# Minibinder design against a Hyphomicrobiales L,D-transpeptidase

The target is an L,D-transpeptidase from Hyphomicrobiales.

Target sequence: MLTGCTVTIQSDIEEGLVRADQHTAEPFQVRLVDRSRYAAEYRPQRVAKSTDETPGTIIVDTRARQLFLTENAKTAMRYGVAVGASGHSWKGVAYIGRKAKWPAWYPTDDMHLQTPGLPRRIEPGLSNPLGARALYLFAEGRDTLYRIHGTSEPWTIGTEASSGCIRLVNEDIIELFERVQLHAKVIVI

Starting binder sequence: MSIFEELKELAKELLEEYKSEDNSESDDEEEFRELFKEIVEKAKKFKEKNNLSDEEFKKLLKEVKEEMSKIKDAYVFLIDFLYAGIFQ

Co-folded model of the target and the binder:
């Protein structure tokens, strides 16, 4: 049994994660997760809207590890997320300044200082930490470096992750991405 | 048309340009940076053409932002983008 590059795949199977191919148009395989292993509050669910924000607003609750997309006057869609250390470093109001499918990842200058030899650009793919989609938050005309994105580590949903900002499993962020407009308002609490 | 109304029309035009370029699924960081420079440069040229001081233009941007934000939140994003690109 090879354990190096395949450890994540083997671990996903052992934890009940399912490799099913329902996204045949994607350039990389999108692994579906076994939702029965997640607490109910971290499964996608339509819920009553508890805010006066207009439809299409994203609300990230970093303490609850939940993301809400408002749909109308009465409802929002709730998703479970993982929150990394960077996900707690910023709060406030932002706007989606860029959307990307299967993004390349450009580590920050601070990350290069922490990890010499980290590539300037990491190619799209299954091992890219941004996963299948990324939403880029801008505030006051500047890139906040705050990202809402997919993941190569779907088992971390509902936890405090060691890195990154706001992670969704790839199948969830693919759905969210189709509903979110460029320049949509985002509130991070 | 007043300078205020002219800037509102420019903002509409620049937002459409931003949305058109940003819809590319293959945009990389270099393409995004070039779009950013182009949009900011057009606003700088507007400022120069109308002989506006930095303070006059900052005030105008604030006023246009306040009015156009009532139409869409996207104008908040755009005006802040221009302000940062010109003055920061």
């Amino acid at each position: 049994m090879l354990t190096g590059c395949t450890v994540t795949i083997q671990s996903d199977i052992e934890e009940g994660l399912v490799r099913a191919d329902q996204h045949t148009a994607e350039p990389f395989q999108v692994r579906l997760v076994d939702r029965s292993r997640y607490a109910a509050e971290y499964r996608p669910q339509r819920v009553a809207k508890s805010t006066d924000e207009t439809p299409g607003t994203i609300i990230v609750d970093t303490r609850a590890r939940q993301l809400f997309l408002t749909e109308n006057a009465k409802t929002a869609m709730r998703y479970g997320v993982a929150v990394g250390a960077s996900g707690h470093s910023w709060k406030g109001v932002a706007y989606i300044g860029r959307k990307a499918k299967w993004p390349a990842w450009y580590p920050t200058d601070d990350m290069h200082l922490q990890t010499p030899g980290l590539p300037r650009r990491i190619e799209p793919g299954l091992s890219n930490p941004l996963g299948a989609r990324a939403l880029y938050l801008f505030a006051e005309g500047r890139d906040t470096l705050y990202r809402i994105h997919g993941t190569s580590e779907p088992w971390t949903i509902g936890t405090e992750a060691s890195s990154g900002c706001i992670r969704l499993v790839n199948e969830d962020i693919i759905e969210l991405f189709e509903r979110v407009q460029l320049h949509a308002k985002v509130i991070v609490i | 048309m007043s300078i205020f109304e002219e800037l509102k029309e420019l903002a509409k035009e620049l937002l459409e340009e931003y949305k058109s370029e940003d819809n590319s699924e293959s945009d990389d960081e270099e393409e995004f940076r070039e779009l950013f420079k182009e949009i900011v440069e057009k606003a700088k040229k507007f400022k120069e053409k109308n002989n506006l001081s930095d303070e006059e233009f900052k005030k105008l941007l604030k006023e246009v932002k306040e009015e156009m934000s009532k139409i869409k939140d996207a104008y908040v994003f755009l005006i802040d983008f221009l302000y940062a690109g010109i003055f920061q």

All structures and binding effects described here are computed, and confirming them would take experiments.

1. The predicted effect of F77V is to reduce target engagement relative to the parent, meaning the best design so far, here the starting binder. Phe77, in the binder's fourth helix, rests against target Tyr95, Gly97, Phe138 and His183. With valine, the binder has no reliably modelled position. A short, branched side chain probably cannot span this largely aromatic patch, and Phe77 stays.

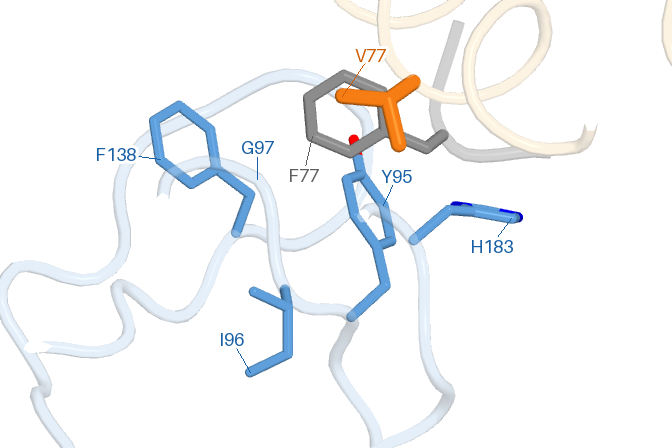
F77V near target Tyr95, Gly97, Phe138 and His183, with the old side chain in gray, the new one in orange and target residues in blue. The close-ups each come from a single predicted structure, whose polar contacts are dashed; only those that persist from model to model count as bonds in the text.

2. In the A84Q variant, predicted binding is weaker than in the parent. Binder Ala84, in helix 4, touches target Gly141. Glutamine keeps that contact and adds a hydrogen bond to target Arg142, but binder Gln88 loses its own bond to that arginine. The longer side chain may simply displace an existing partner while adding bulk. Ala84 is retained.

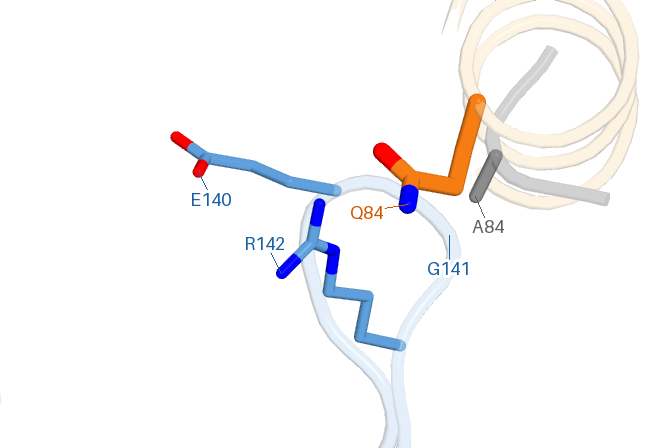
A84Q with target Glu140, Gly141 and Arg142.

3. As a result of E29D, predicted affinity increases. Binder Glu29, in helix 2, lies against target Tyr106. Aspartate preserves this contact and forms a salt bridge with target Arg98. Since the charge is unchanged, the gain likely comes from the shorter side chain placing its carboxylate better. This design becomes the parent.

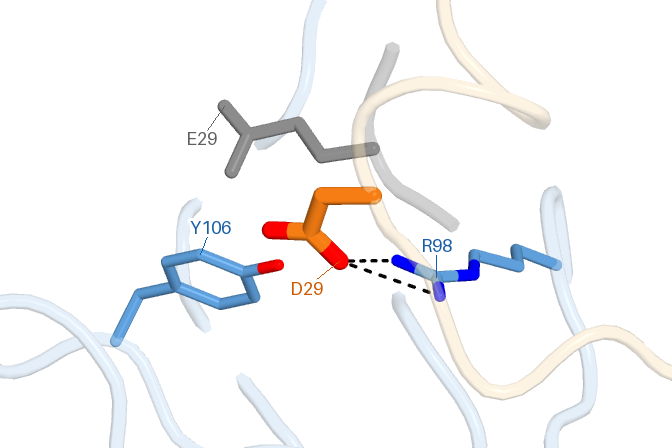
E29D with target Arg98 and Tyr106.

4. Y18S/D22H is predicted to improve target engagement. In binder helix 1, Tyr18 hydrogen-bonds to the backbone of target Gly97 and touches Gly97, Leu182 and His183, whereas the much smaller serine hydrogen-bonds to His183. In the following binder loop, Asp22 touches target Leu182, while His22 finds no consistent partner. Elsewhere, binder Phe32 takes over from Phe36 against target Phe138, and binder Phe81 reaches target Gly141. Neither change can be credited alone, and both are carried forward.

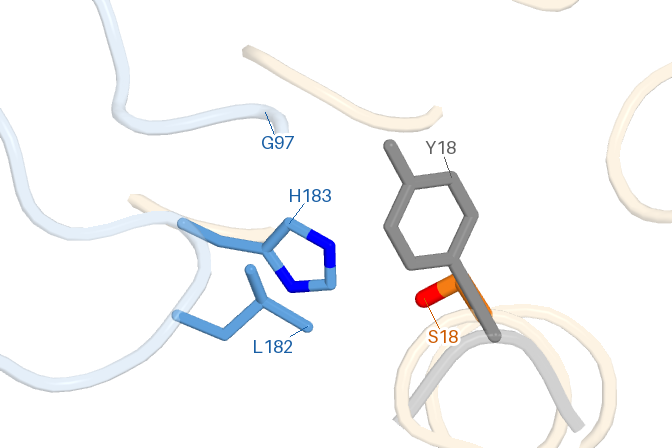
Y18S with target Gly97, Leu182 and His183.

5. In the D80Y variant, binding is computed to be far weaker than in the parent. Binder Asp80, in helix 4, sits against target Glu140. The variant cannot be placed on the target with confidence, so its contacts are unknown. One possibility is that a tyrosine ring is too large to fit beside this target loop. Asp80 stays.

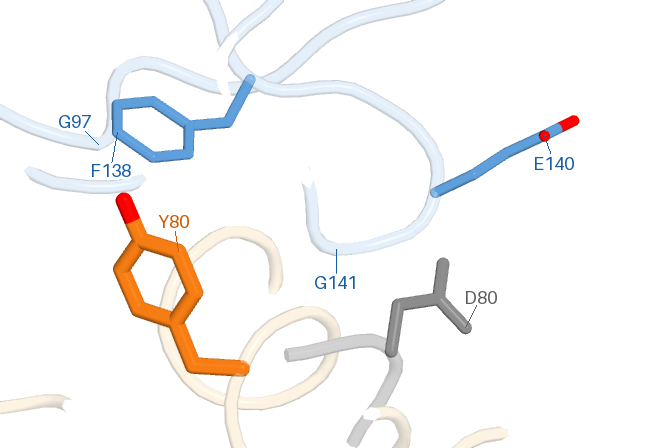
D80Y laid onto the parent's pose, with target Gly97, Phe138, Glu140 and Gly141.

6. With Q88E, predicted affinity holds about level. Gln88, the binder's last residue, only grazes target Arg142 in the parent, and glutamate makes a salt bridge with it. A charge pair at a chain end may earn little once the costs of shedding water and losing mobility are paid. The change is not adopted.

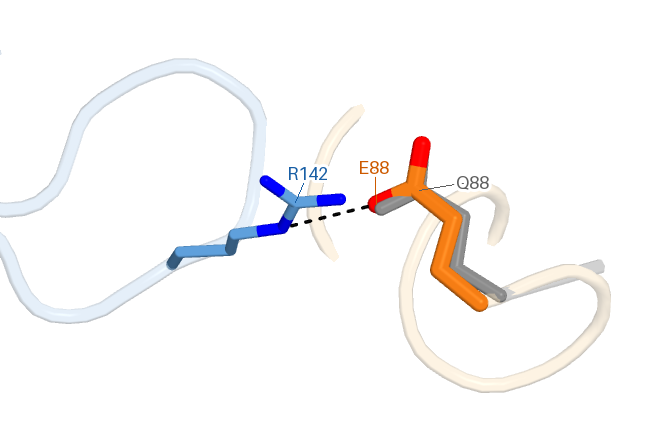
Q88E with target Arg142.

7. The modelled effect of D29Q/A74L is a large reduction in target engagement. In the parent, binder Asp29 pairs with target Arg98, and binder Ala74, in helix 4, touches target His183. The variant yields no dependable bound structure. Glutamine lacks the charge for the salt bridge and leucine could crowd the histidine, but their effects cannot be separated. Both changes are dropped.

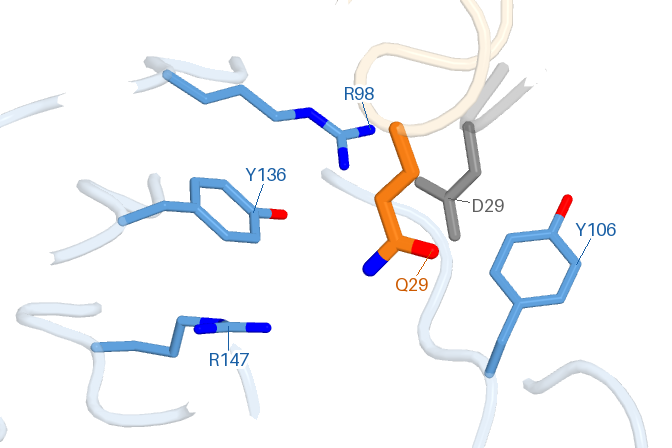
D29Q laid onto the parent's pose, with target Arg98, Tyr106, Tyr136 and Arg147.

8. In the K19F variant, expected binding is far weaker than in the parent. Binder Lys19, in helix 1, leans on target His183, and phenylalanine touches both His183 and the neighboring Leu182. These contacts do not explain the loss, although a rigid ring may be harder to accommodate than an aliphatic chain. The parent is unchanged.

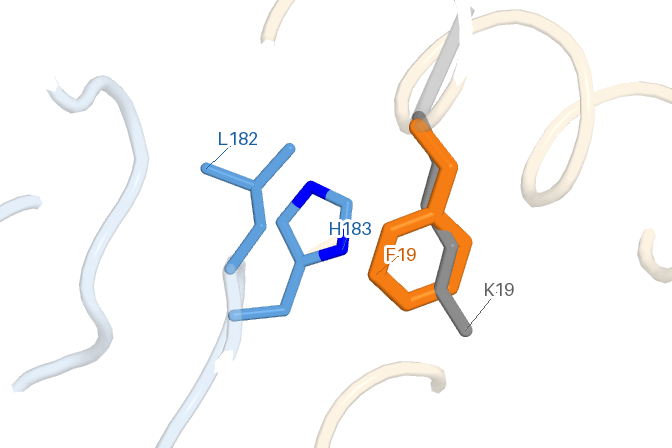
K19F with target Leu182 and His183.

9. As a result of F32Y, computed affinity decreases. Binder Phe32, in helix 2, lies against target Arg98 and Phe138. Tyrosine keeps the Arg98 contact and hydrogen-bonds to the backbone of target Gly97, but no longer meets Phe138. Satisfying the added hydroxyl may cost more in nonpolar packing than the bond returns. Phe32 stays.

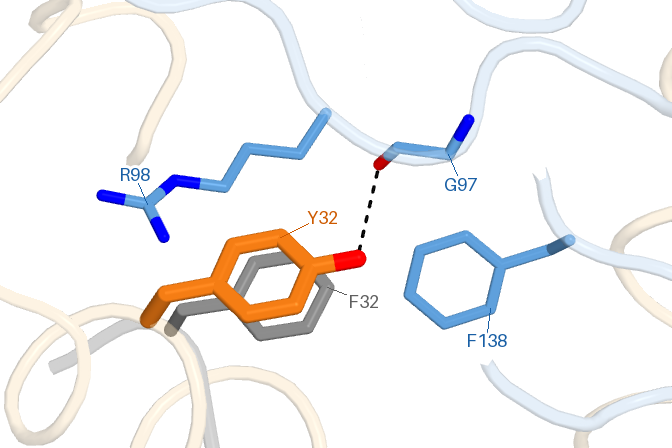
F32Y with target Gly97, Arg98 and Phe138.

10. D73P is predicted to reduce target engagement sharply. Binder Asp73, in helix 4, touches target Lys185, as does the proline, while binder Glu25 loses contact with target Lys101. Proline removes a negative charge near a lysine and restricts the helix backbone. Either could matter, though the local contacts do not account for so large a drop. The change is discarded.

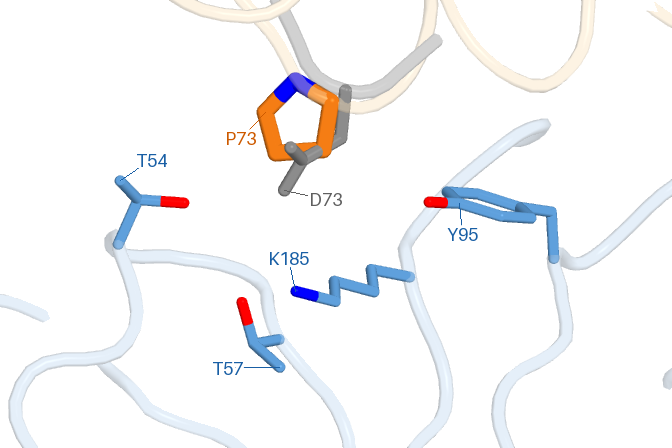
D73P with target Thr54, Thr57, Tyr95 and Lys185.

11. In the F81L variant, modelled binding is stronger than in the parent. Binder Phe81, in helix 4, rests on target Gly141, which leucine hardly reaches. Meanwhile, binder Phe36 regains target Phe138, and binder Glu25 loses target Lys101. The smaller hydrophobic side chain may help indirectly, by letting nearby residues settle against the target. This design becomes the parent.

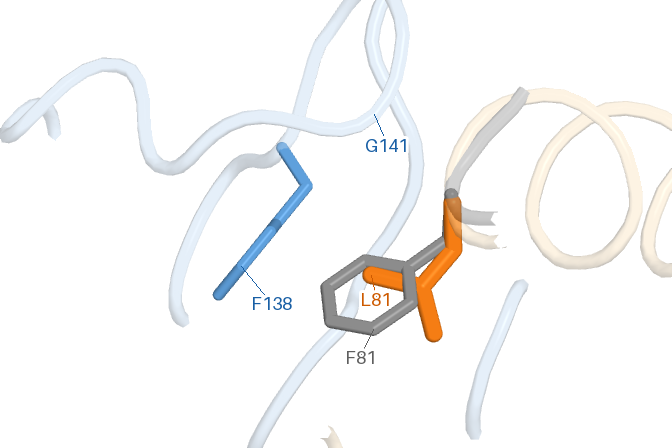
F81L with target Phe138 and Gly141.

12. As a result of F32R, predicted affinity falls steeply. Binder Phe32 lies along target Arg98 in the parent, and with arginine no convincing binding arrangement emerges. The change would put a positive charge beside another while removing a nonpolar ring. Together with F32Y, this suggests that the position tolerates polar groups poorly. Phe32 is retained.

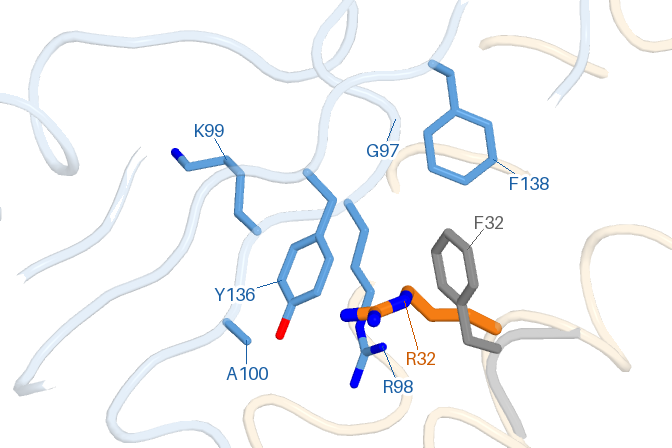
F32R laid onto the parent's pose, with target residues including Gly97, Arg98, Tyr136 and Phe138.

13. The computed effect of D73P/D80E is reduced target engagement. In binder helix 4, position 73 gives up target Lys185 and only brushes target Thr54 and Tyr95. Binder Glu80 still touches target Glu140 and adds a hydrogen bond to its backbone, and binder Gln88 gains contact with target Arg142. The loss is milder than with D73P alone, but the parent also differs, so compensation by D80E is uncertain. Neither change is kept.

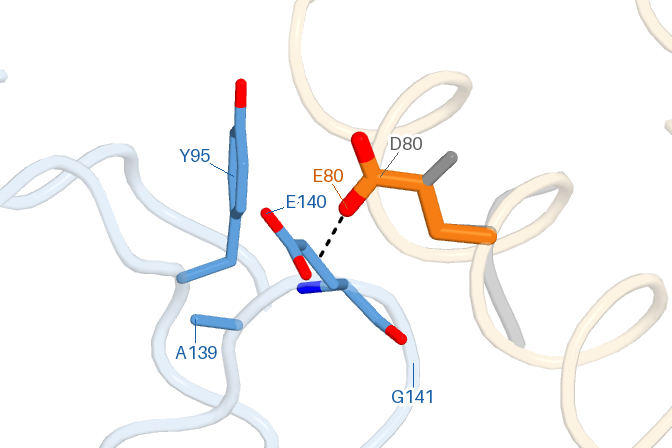
D80E with target Tyr95, Ala139, Glu140 and Gly141.

14. In the K19I variant, predicted binding is stronger than in the parent. Binder Lys19 touches target Leu182 and His183 at this stage, whereas isoleucine touches only His183. Binder His22 now meets target Leu182 and Lys99 and hydrogen-bonds to the Lys99 backbone. A compact aliphatic residue may leave room for the binder loop to approach in a way that lysine and phenylalanine do not. K19I is carried forward.

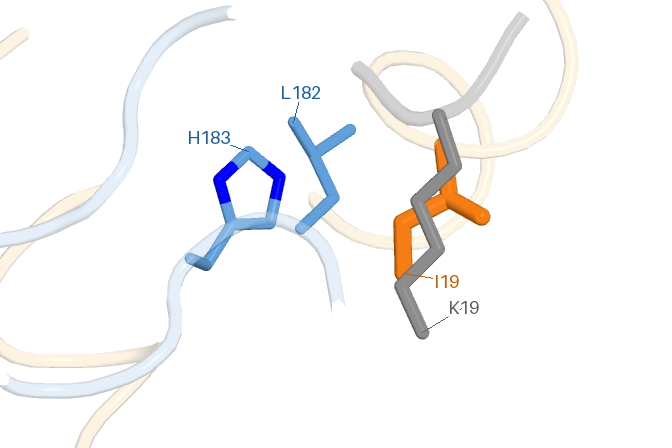
K19I with target Leu182 and His183.

15. With D27N, computed affinity is about unchanged. Asp27, in the binder loop before helix 2, touches target Ala104 and Pro124 and forms a salt bridge with target Arg121. Asparagine instead hydrogen-bonds to the Ala104 backbone, while its own backbone bonds to target Tyr106 and Arg121. Binder Glu25 loses contact with target Lys101. The new bonds appear to offset the losses, and the parent stays.

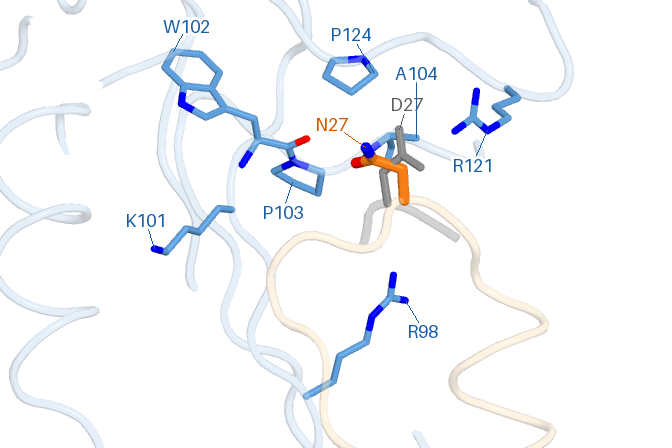
D27N with target residues including Lys101, Ala104, Arg121 and Pro124.

16. F36I leaves predicted target engagement comparable to the parent's. Binder Phe36, in helix 2, covers target Gly97 and Phe138, while isoleucine makes no lasting target contact. Binder Ser18 also loses its hydrogen bond to target His183, and binder His22 its packing against target Lys99. The contacts do not explain why these losses cost so little. The change is not adopted.

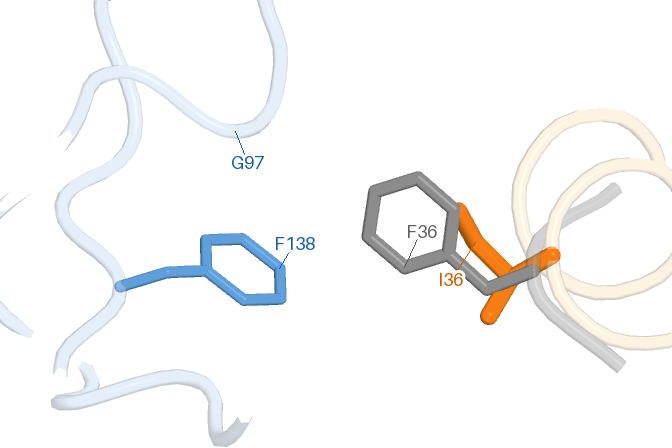
F36I with target Gly97 and Phe138.

The best design overall is design 14, which carries Y18S/K19I/D22H/E29D/F81L and is predicted to bind far better than the starting binder.

Final binder sequence: MSIFEELKELAKELLEESISEHNSESDDDEEFRELFKEIVEKAKKFKEKNNLSDEEFKKLLKEVKEEMSKIKDAYVFLIDLLYAGIFQ

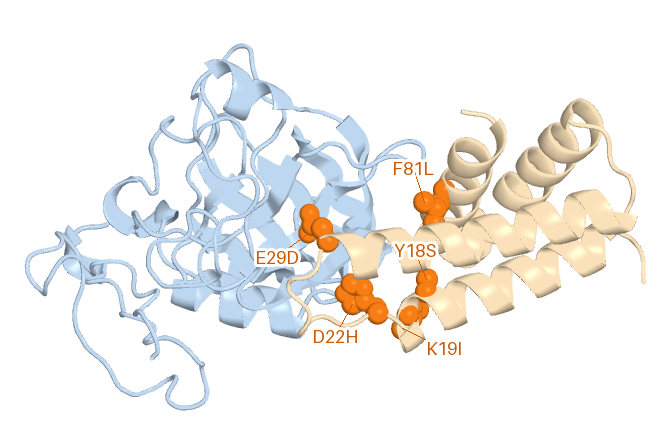
The final complex, with the target in pale blue, the binder in pale orange and side chains that differ from the start as orange spheres.

For this target, the predictions favor a nonpolar, aromatic center. Binder Phe77 covers target Tyr95, Gly97, Phe138 and His183, and binder Phe32 covers target Gly97, Arg98 and Phe138. Valine at 77 and tyrosine or arginine at 32 are disfavored. Binder Phe36 seems less important, since isoleucine does about as well.

Beside this center, the predictions favor a short acidic side chain at binder position 29 to pair with target Arg98. Near target His183, they favor a compact aliphatic residue at binder position 19, along with binder Ser18 and His22, which were introduced only as a pair. Along helix 4, the preferred binder has Asp73 beside target Lys185, and Asp80, Leu81 and Ala84 toward the target's Glu140 to Arg142 loop. Binder positions 27 and 88 accept either an acid or its amide.

The binder changes to avoid, on these predictions, also include phenylalanine at 19, proline at 73, tyrosine at 80, glutamine at 84 and the D29Q/A74L combination. An added hydrogen bond or salt bridge does not reliably raise predicted affinity, so each side chain is best judged by its fit and by what its neighbors gain or lose.